# A minibinder against a Selenomonas DUF4160 protein

The starting design is a 92-residue helical minibinder that lays its first and fourth helices against a DUF4160 domain-containing protein from Selenomonas.

Target sequence: MPIISMFYGIKVYIYDERDGKHNKPHLHAYYADDEIVLDLEGNVMEGSLPRKKQALLIAWTMLHEEELKANYDLMLDGQLPFRIEPLK

Starting design: MASESDKEEAKEFLSNLRSEAESLESGPEDEEFVSFFKEVLAAVIAAIDEDDEEGFEEFKEEAEEEYAGFPPTEKLDKLYAAALIVGLAMLQ

Backbone model:
Amino acid sequence: MPIISMFYGIKVYIYDERDGKHNKPHLHAYYADDEIVLDLEGNVMEGSLPRKKQALLIAWTMLHEEELKANYDLMLDGQLPFRIEPLK
Amino acid sequence: MASESDKEEAKEFLSNLRSEAESLESGPEDEEFVSFFKEVLAAVIAAIDEDDEEGFEEFKEEAEEEYAGFPPTEKLDKLYAAALIVGLAMLQ
Repeated sequence: MPIISMFYGIKVYIYDERDGKHNKPHLHAYYADDEIVLDLEGNVMEGSLPRKKQALLIAWTMLHEEELKANYDLMLDGQLPFRIEPLK
Repeated sequence: MASESDKEEAKEFLSNLRSEAESLESGPEDEEFVSFFKEVLAAVIAAIDEDDEEGFEEFKEEAEEEYAGFPPTEKLDKLYAAALIVGLAMLQ
């Protein structure tokens, strides 16, 4: 799965999840050995990151909601997601 | 207390938020929000530099009262919330 964005050691992905475990659009992010799942509005669905990294991720997610929704729709159509800027 | 690395990451993020807000100016109401938001960003950055949680909380109360007077838009709400989320995380 291609990485969508990476910043401050956080790696962000959108997976094709056919089994329906998460019924709303979402992303996965990793920092070191930690994983978190956010909806595309920045709400925590599952997991956690260290507090300061989590805050940066949530803020980034909120600011890029439209791009994230577009990436999610691409994944549902079986297409590759595009890279999103870390925040410029 | 946030580490120096955490503070630098947060200040870089907040500086980028300022640039993002400046790109949104398109009318008188946006200009007023951008001016207000720059004050918010400056206050958050200063609080992080000084490790001034009490000053941040006092500023946040005043900022929230002023923010409530702006017409809500999704974009502006996200900018404001992002700044506060990052600031709170660095000071707690």

The target offers a helical stretch from R51 to E65, with a nonpolar middle and charged ends, flanked by loop residues Y8, L87 and K88. Binder helix 1 reaches those loops and sets F13 against the nonpolar middle, while helix 4 follows the helical stretch. All structures and binding outcomes here are computed, not measured.

## The nonpolar centre and its rim

I85W is expected to weaken binding severely. Binder I85, on helix 4, rests against target A55 and M62, and with tryptophan there the complex has no reliable placement. The indole is probably too bulky for this space between helices.

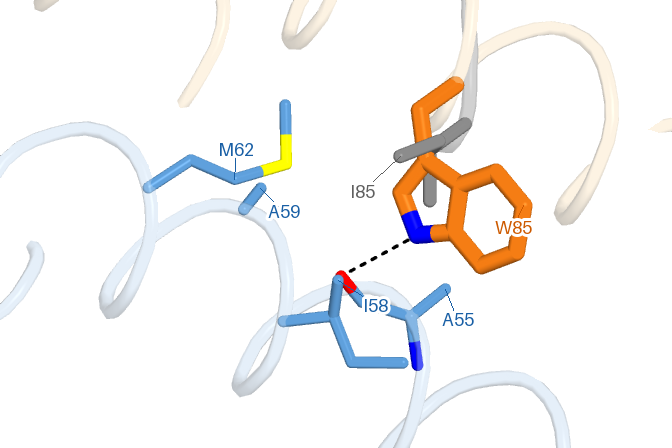
I85W beside target A55, I58, A59 and M62, with the old side chain gray, the new one orange and target residues blue, as in all the close-ups. Throughout, dashed lines are the polar contacts of just the one model drawn; the text goes by what most predictions agree on, which may be fewer bonds.

With F13R, N16L, E74D and A81S together, predicted affinity falls far below the running best, still the starting design. Binder F13 touches target L56, A59, L63 and L87, and N16 hydrogen-bonds to the backbone of L87. Binder E74 lies near the like charges of target E65 and E66, while A81 grazes M62. No dependable pose remains. Arginine in a nonpolar patch is a suspect, as is leucine's inability to make that hydrogen bond.

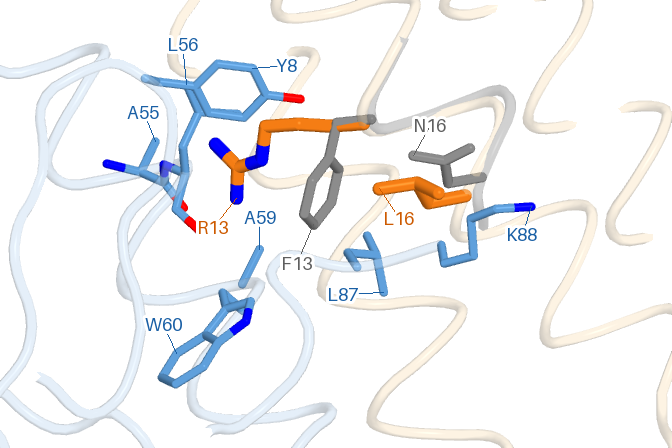
F13R and N16L near target Y8, L56, A59 and L87.

The E9W variant shows greatly reduced binding in the prediction. Binder E9, on helix 1, leans on target Y8 and forms a salt bridge with K53. Tryptophan cannot supply that charge, which may be why the docking becomes uncertain.

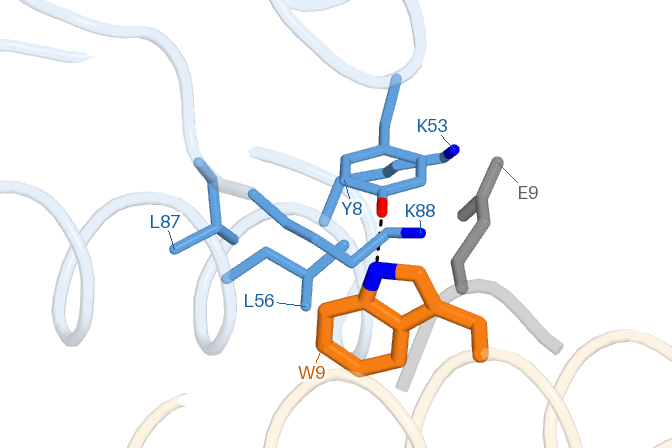
E9W with target Y8, K53 and L56.

Modeled next are L79I, I85V, V86F and A89P, which together appear to impair binding badly. In order, the original helix 4 residues meet target L63, A55 and M62, L56, and, through a backbone hydrogen bond, R51. The variant finds no convincing position. Proline could distort the helix and phenylalanine could crowd target L56, but the effects cannot be separated.

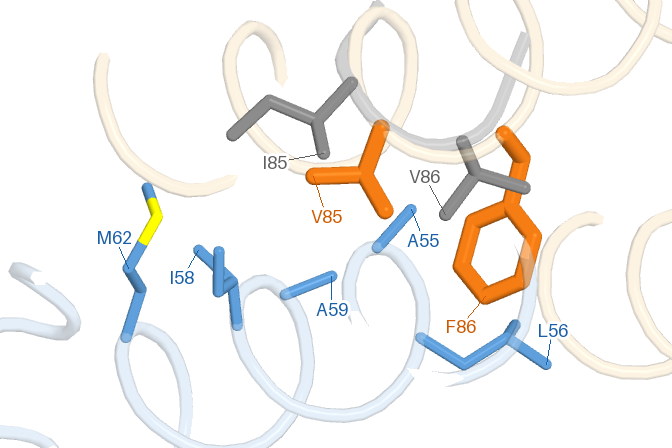
I85V and V86F facing target A55, L56, A59 and M62.

For predicted binding, F13R alone is highly detrimental. The phenyl ring's nonpolar contacts give way to an unresolved interface, plausibly because burying a charge among leucines is costly. This mutation would suffice to explain the earlier combination containing it, though that does not clear its companions.

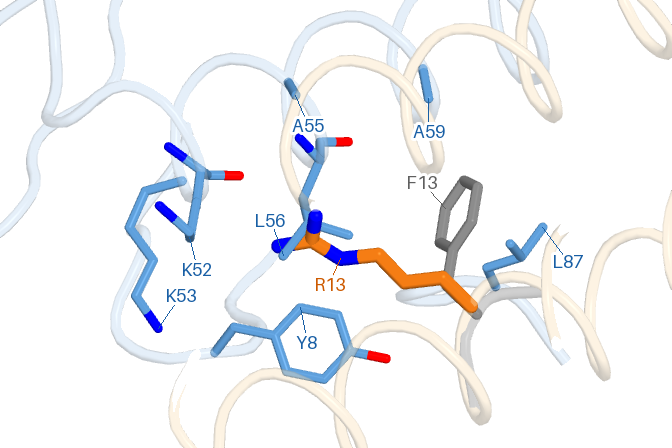
F13R near target Y8, L56, A59 and L87.

F13Y is expected to weaken binding sharply too. Tyrosine keeps the ring and adds only a hydroxyl, yet it also leaves the pose undetermined. I infer that the patch around target L56, A59 and L63 accommodates neither added length nor added polarity well.

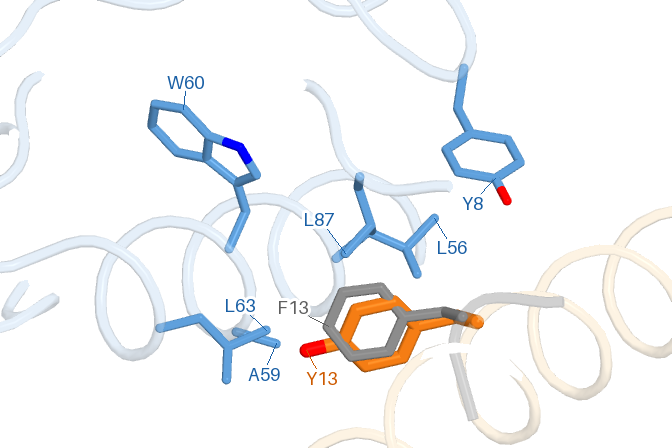
F13Y among target L56, A59, L63 and L87.

## The edge at target Y8 and K53

With E9V, A82T and M90I, computed affinity is greatly diminished versus the running best. Valine removes the charge that pairs with target K53. On helix 4, threonine adds a polar branch where A82 fits against target A59 and L63, and isoleucine replaces the flexible methionine lying on K52. Any of these could account for the lack of a credible complex.

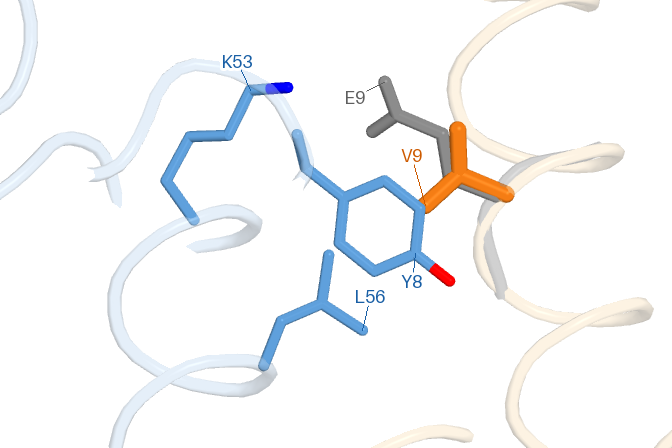
E9V beside target Y8, K53 and L56.

The E9K variant shows much weaker modeled binding. It puts a positive charge opposite target K53, where there was a salt bridge, and the binder no longer docks with any certainty. Together with the tryptophan result, this suggests the acid itself matters.

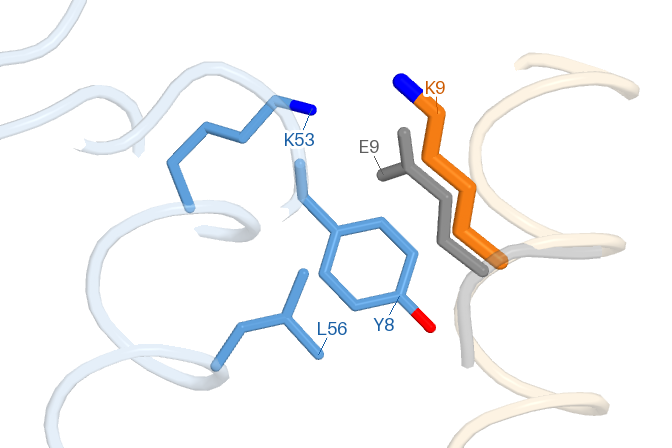
E9K with target Y8, K53 and L56.

Modeled here is E12D, and it appears to enhance binding. Binder E12, on helix 1, only brushes target Y8, whereas the shorter aspartate both hydrogen-bonds to it and nestles against it. Neighbouring binder F13 also gains contact with Y8, including a backbone hydrogen bond. Losing one methylene seems to put the carboxylate at a better distance and let the helix settle against the loop. This variant becomes the running best, and D12 is carried forward.

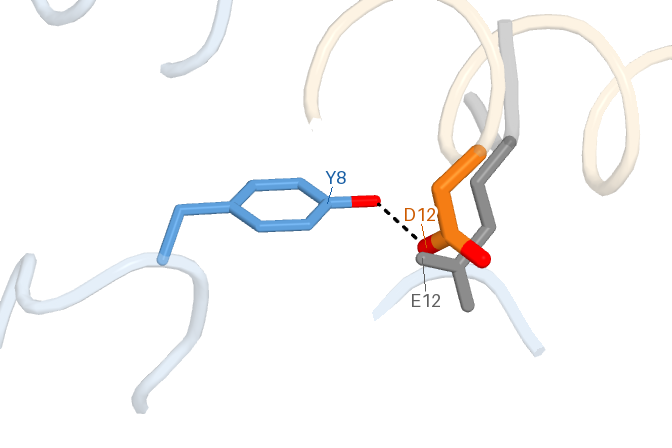
E12D next to target Y8.

## Helix 4 and the wider binder surface

For predicted binding, the combination of K78M, V86Y and A89M is strongly detrimental. In the running best, binder K78 forms a salt bridge with target E65 and hydrogen-bonds to the backbone of M62, and methionine can do neither. The other mutations add bulk where V86 meets target L56 and A89 meets R51. No trustworthy pose emerges, perhaps through lost charge, crowding or both.

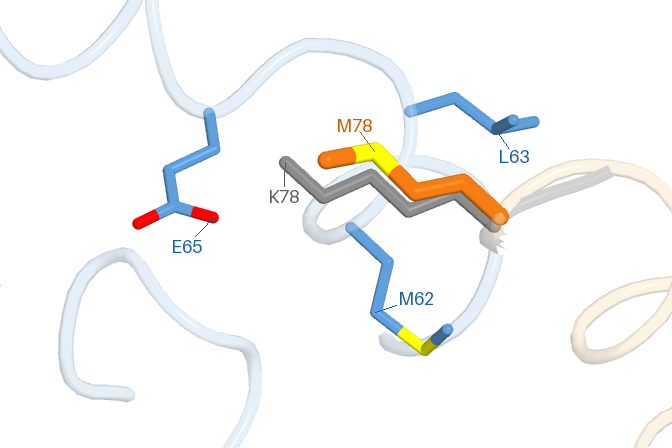
K78M beside target M62, L63 and E65.

A82T, I85M, A89L and M90Q together are expected to weaken binding drastically. They reshape the helix 4 face that runs past target L63, A59, M62, A55, R51 and K52, and its placement becomes unreliable. The small alanines may be what allows a close approach, but neither is tested alone.

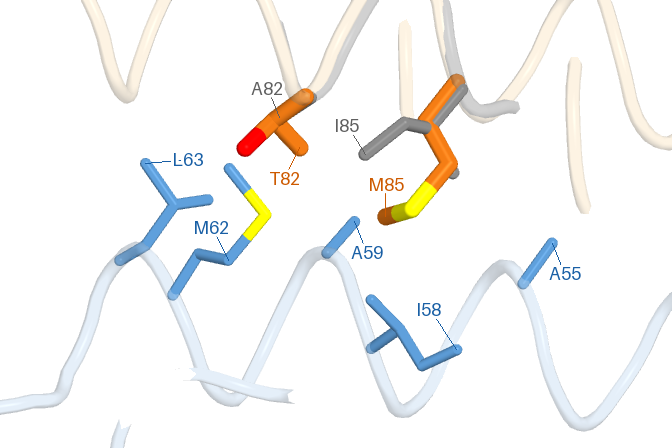
A82T and I85M facing target A55, A59, M62 and L63.

With E29D, predicted affinity stays about level with the running best. Neither acid makes a lasting target contact from this position on helix 2, so little change is unsurprising. The mutation is not kept.

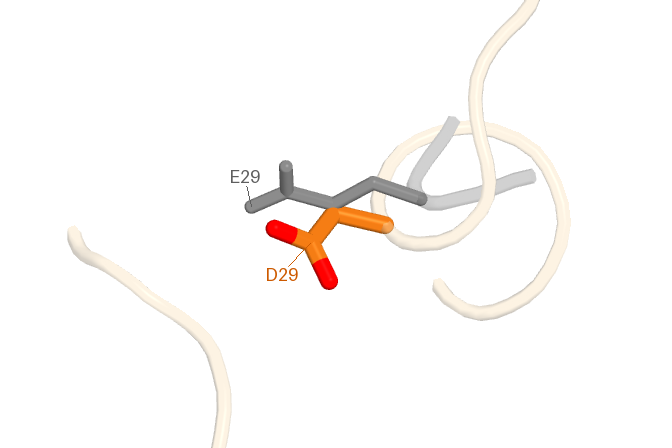
E29D, with no target residue near enough to draw.

The variant combining E9D, D12E, F13H and L79E shows far poorer computed binding. It shortens the acid that reaches target K53, undoes the aspartate at Y8, makes the central ring polar and puts a charge against L63. The pose cannot be pinned down, and with so many contacts disturbed, no single mutation can be blamed.

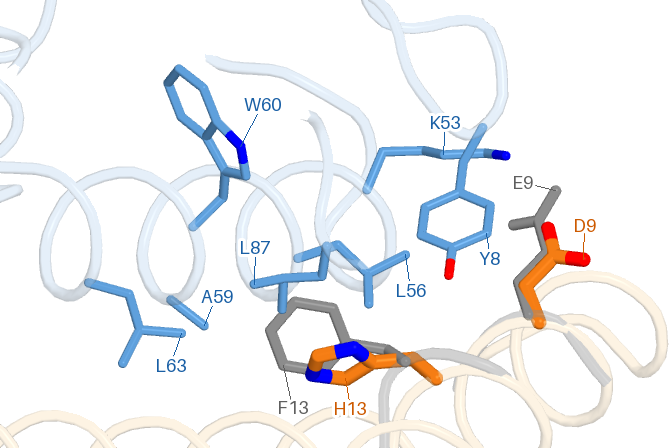
F13H and E9D near target Y8, K53, L56 and A59.

Modeled in this case are S26T, A81I, A89G and M90F, and the set appears to enhance binding. Binder I81 rests on target M62, which alanine hardly reached. F90 keeps methionine's contact with target K52 and extends to L56, while G89 preserves the backbone hydrogen bond to R51. Loop position 26 makes no consistent target contact before or after.

Elsewhere, binder I85 picks up target I58 and A59. Binder L17 loses target L87, K78 loses its hydrogen bond to the M62 backbone, and E74 no longer sits close to the like charge of E65. Broader nonpolar packing is a reasonable explanation for the gain, though the credit belongs to the set. All four mutations pass into the new running best.

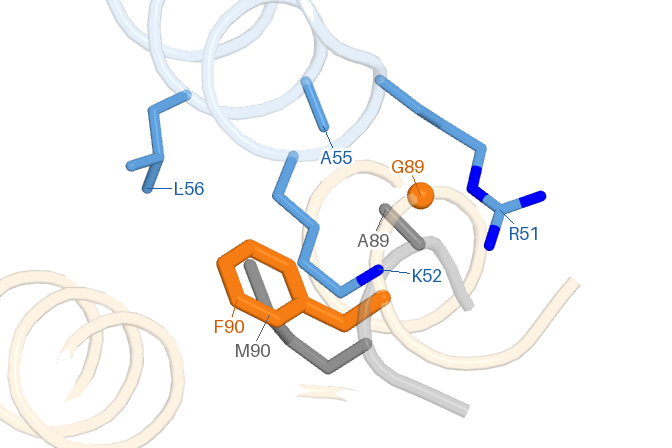
A89G and M90F near target R51, K52, A55 and L56.

## The charged ends, at target E65 and K52

For predicted binding, K78Y is very detrimental. Binder K78 still pairs with target E65 in the running best, and the neutral, bulky tyrosine leaves no well-defined complex. Loss of the salt bridge is the likely cause, and would fit the earlier combination containing K78M.

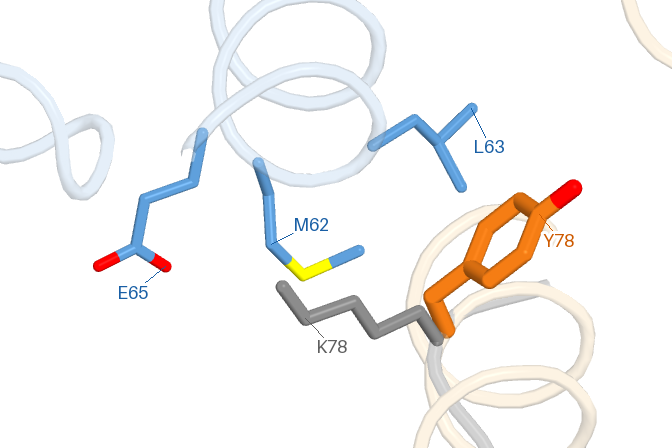
K78Y with target M62, L63 and E65.

A2G, L17M and F90P together are expected to weaken binding greatly. Binder A2 and F90 both touch target K52, with F90 also covering L56, while L17 just skims L63. The variant lacks a believable docking. Proline is my main suspect, since it removes the aromatic ring and may disrupt the end of helix 4, but it is not isolated.

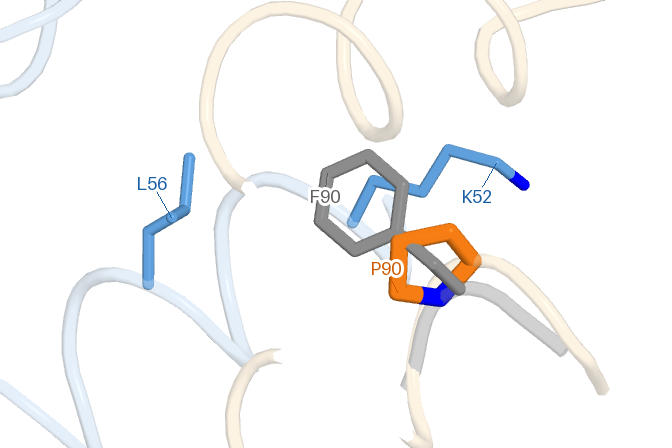
F90P beside target K52 and L56.

With A2L, E4P and F70L, predicted affinity improves over the running best. Binder L2, in the N-terminal loop, touches target K52 as alanine did, but offers more surface to the lysine's aliphatic stem. Positions 4 and 70 have no persistent target contact in either form, although proline can suit the first turn of a helix. Binder D6 gains a salt bridge with K52, while I85 loses target I58, V86 loses L56, and G89 loses its hydrogen bond to R51. This mixed exchange only partly explains the result. All three mutations are kept.

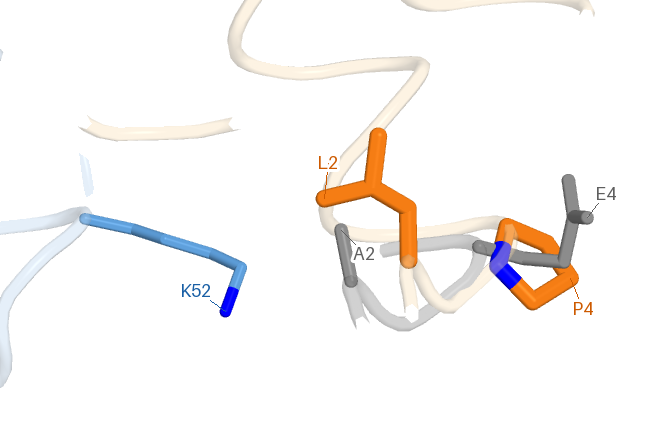
A2L and E4P near target K52.

## What this target wants

The best design overall carries A2L, E4P, E12D, S26T, F70L, A81I, A89G and M90F. Its predicted binding is far better than the starting design's, and its interface is modeled with confidence.

Final design: MLSPSDKEEAKDFLSNLRSEAESLETGPEDEEFVSFFKEVLAAVIAAIDEDDEEGFEEFKEEAEEEYAGLPPTEKLDKLYIAALIVGLGFLQ

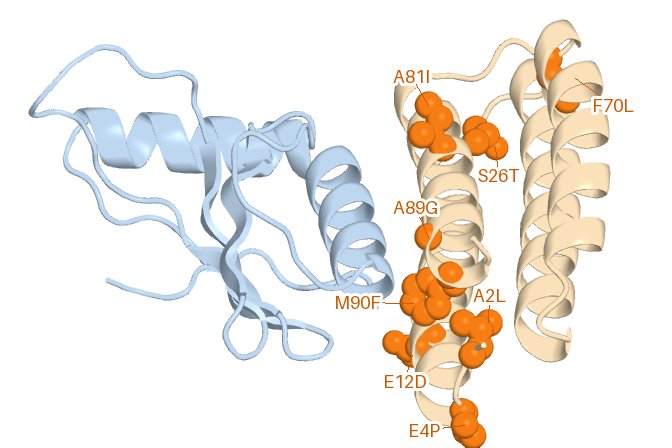
The final complex, with the target pale blue, the binder pale orange and side chains that differ from the start as orange spheres.

The predictions favor a closely fitted nonpolar centre, with phenylalanine at binder position 13 against target Y8, L56 and A59, and isoleucine at 85 against A55 and M62. Binder L79 and A82 cover target L63, and N16 and L17 meet L87. Larger hydrophobic residues at 2, 81 and 90 extend the packing onto target K52, M62 and L56, though their support comes only from combinations.

Around that centre, the predictions favor matched polar partners: binder E9 for target K53, the short D12 for Y8, and K78 for E65. Binder D6 with target K52, and Q92 with R51, complete the rim.

They disfavor a charge or hydroxyl at binder position 13, tryptophan at 85, and giving up the native charge at 9 or 78. More tentatively, since the evidence comes from grouped mutations, they favor keeping 82 and 89 small and keeping proline out of the end of helix 4.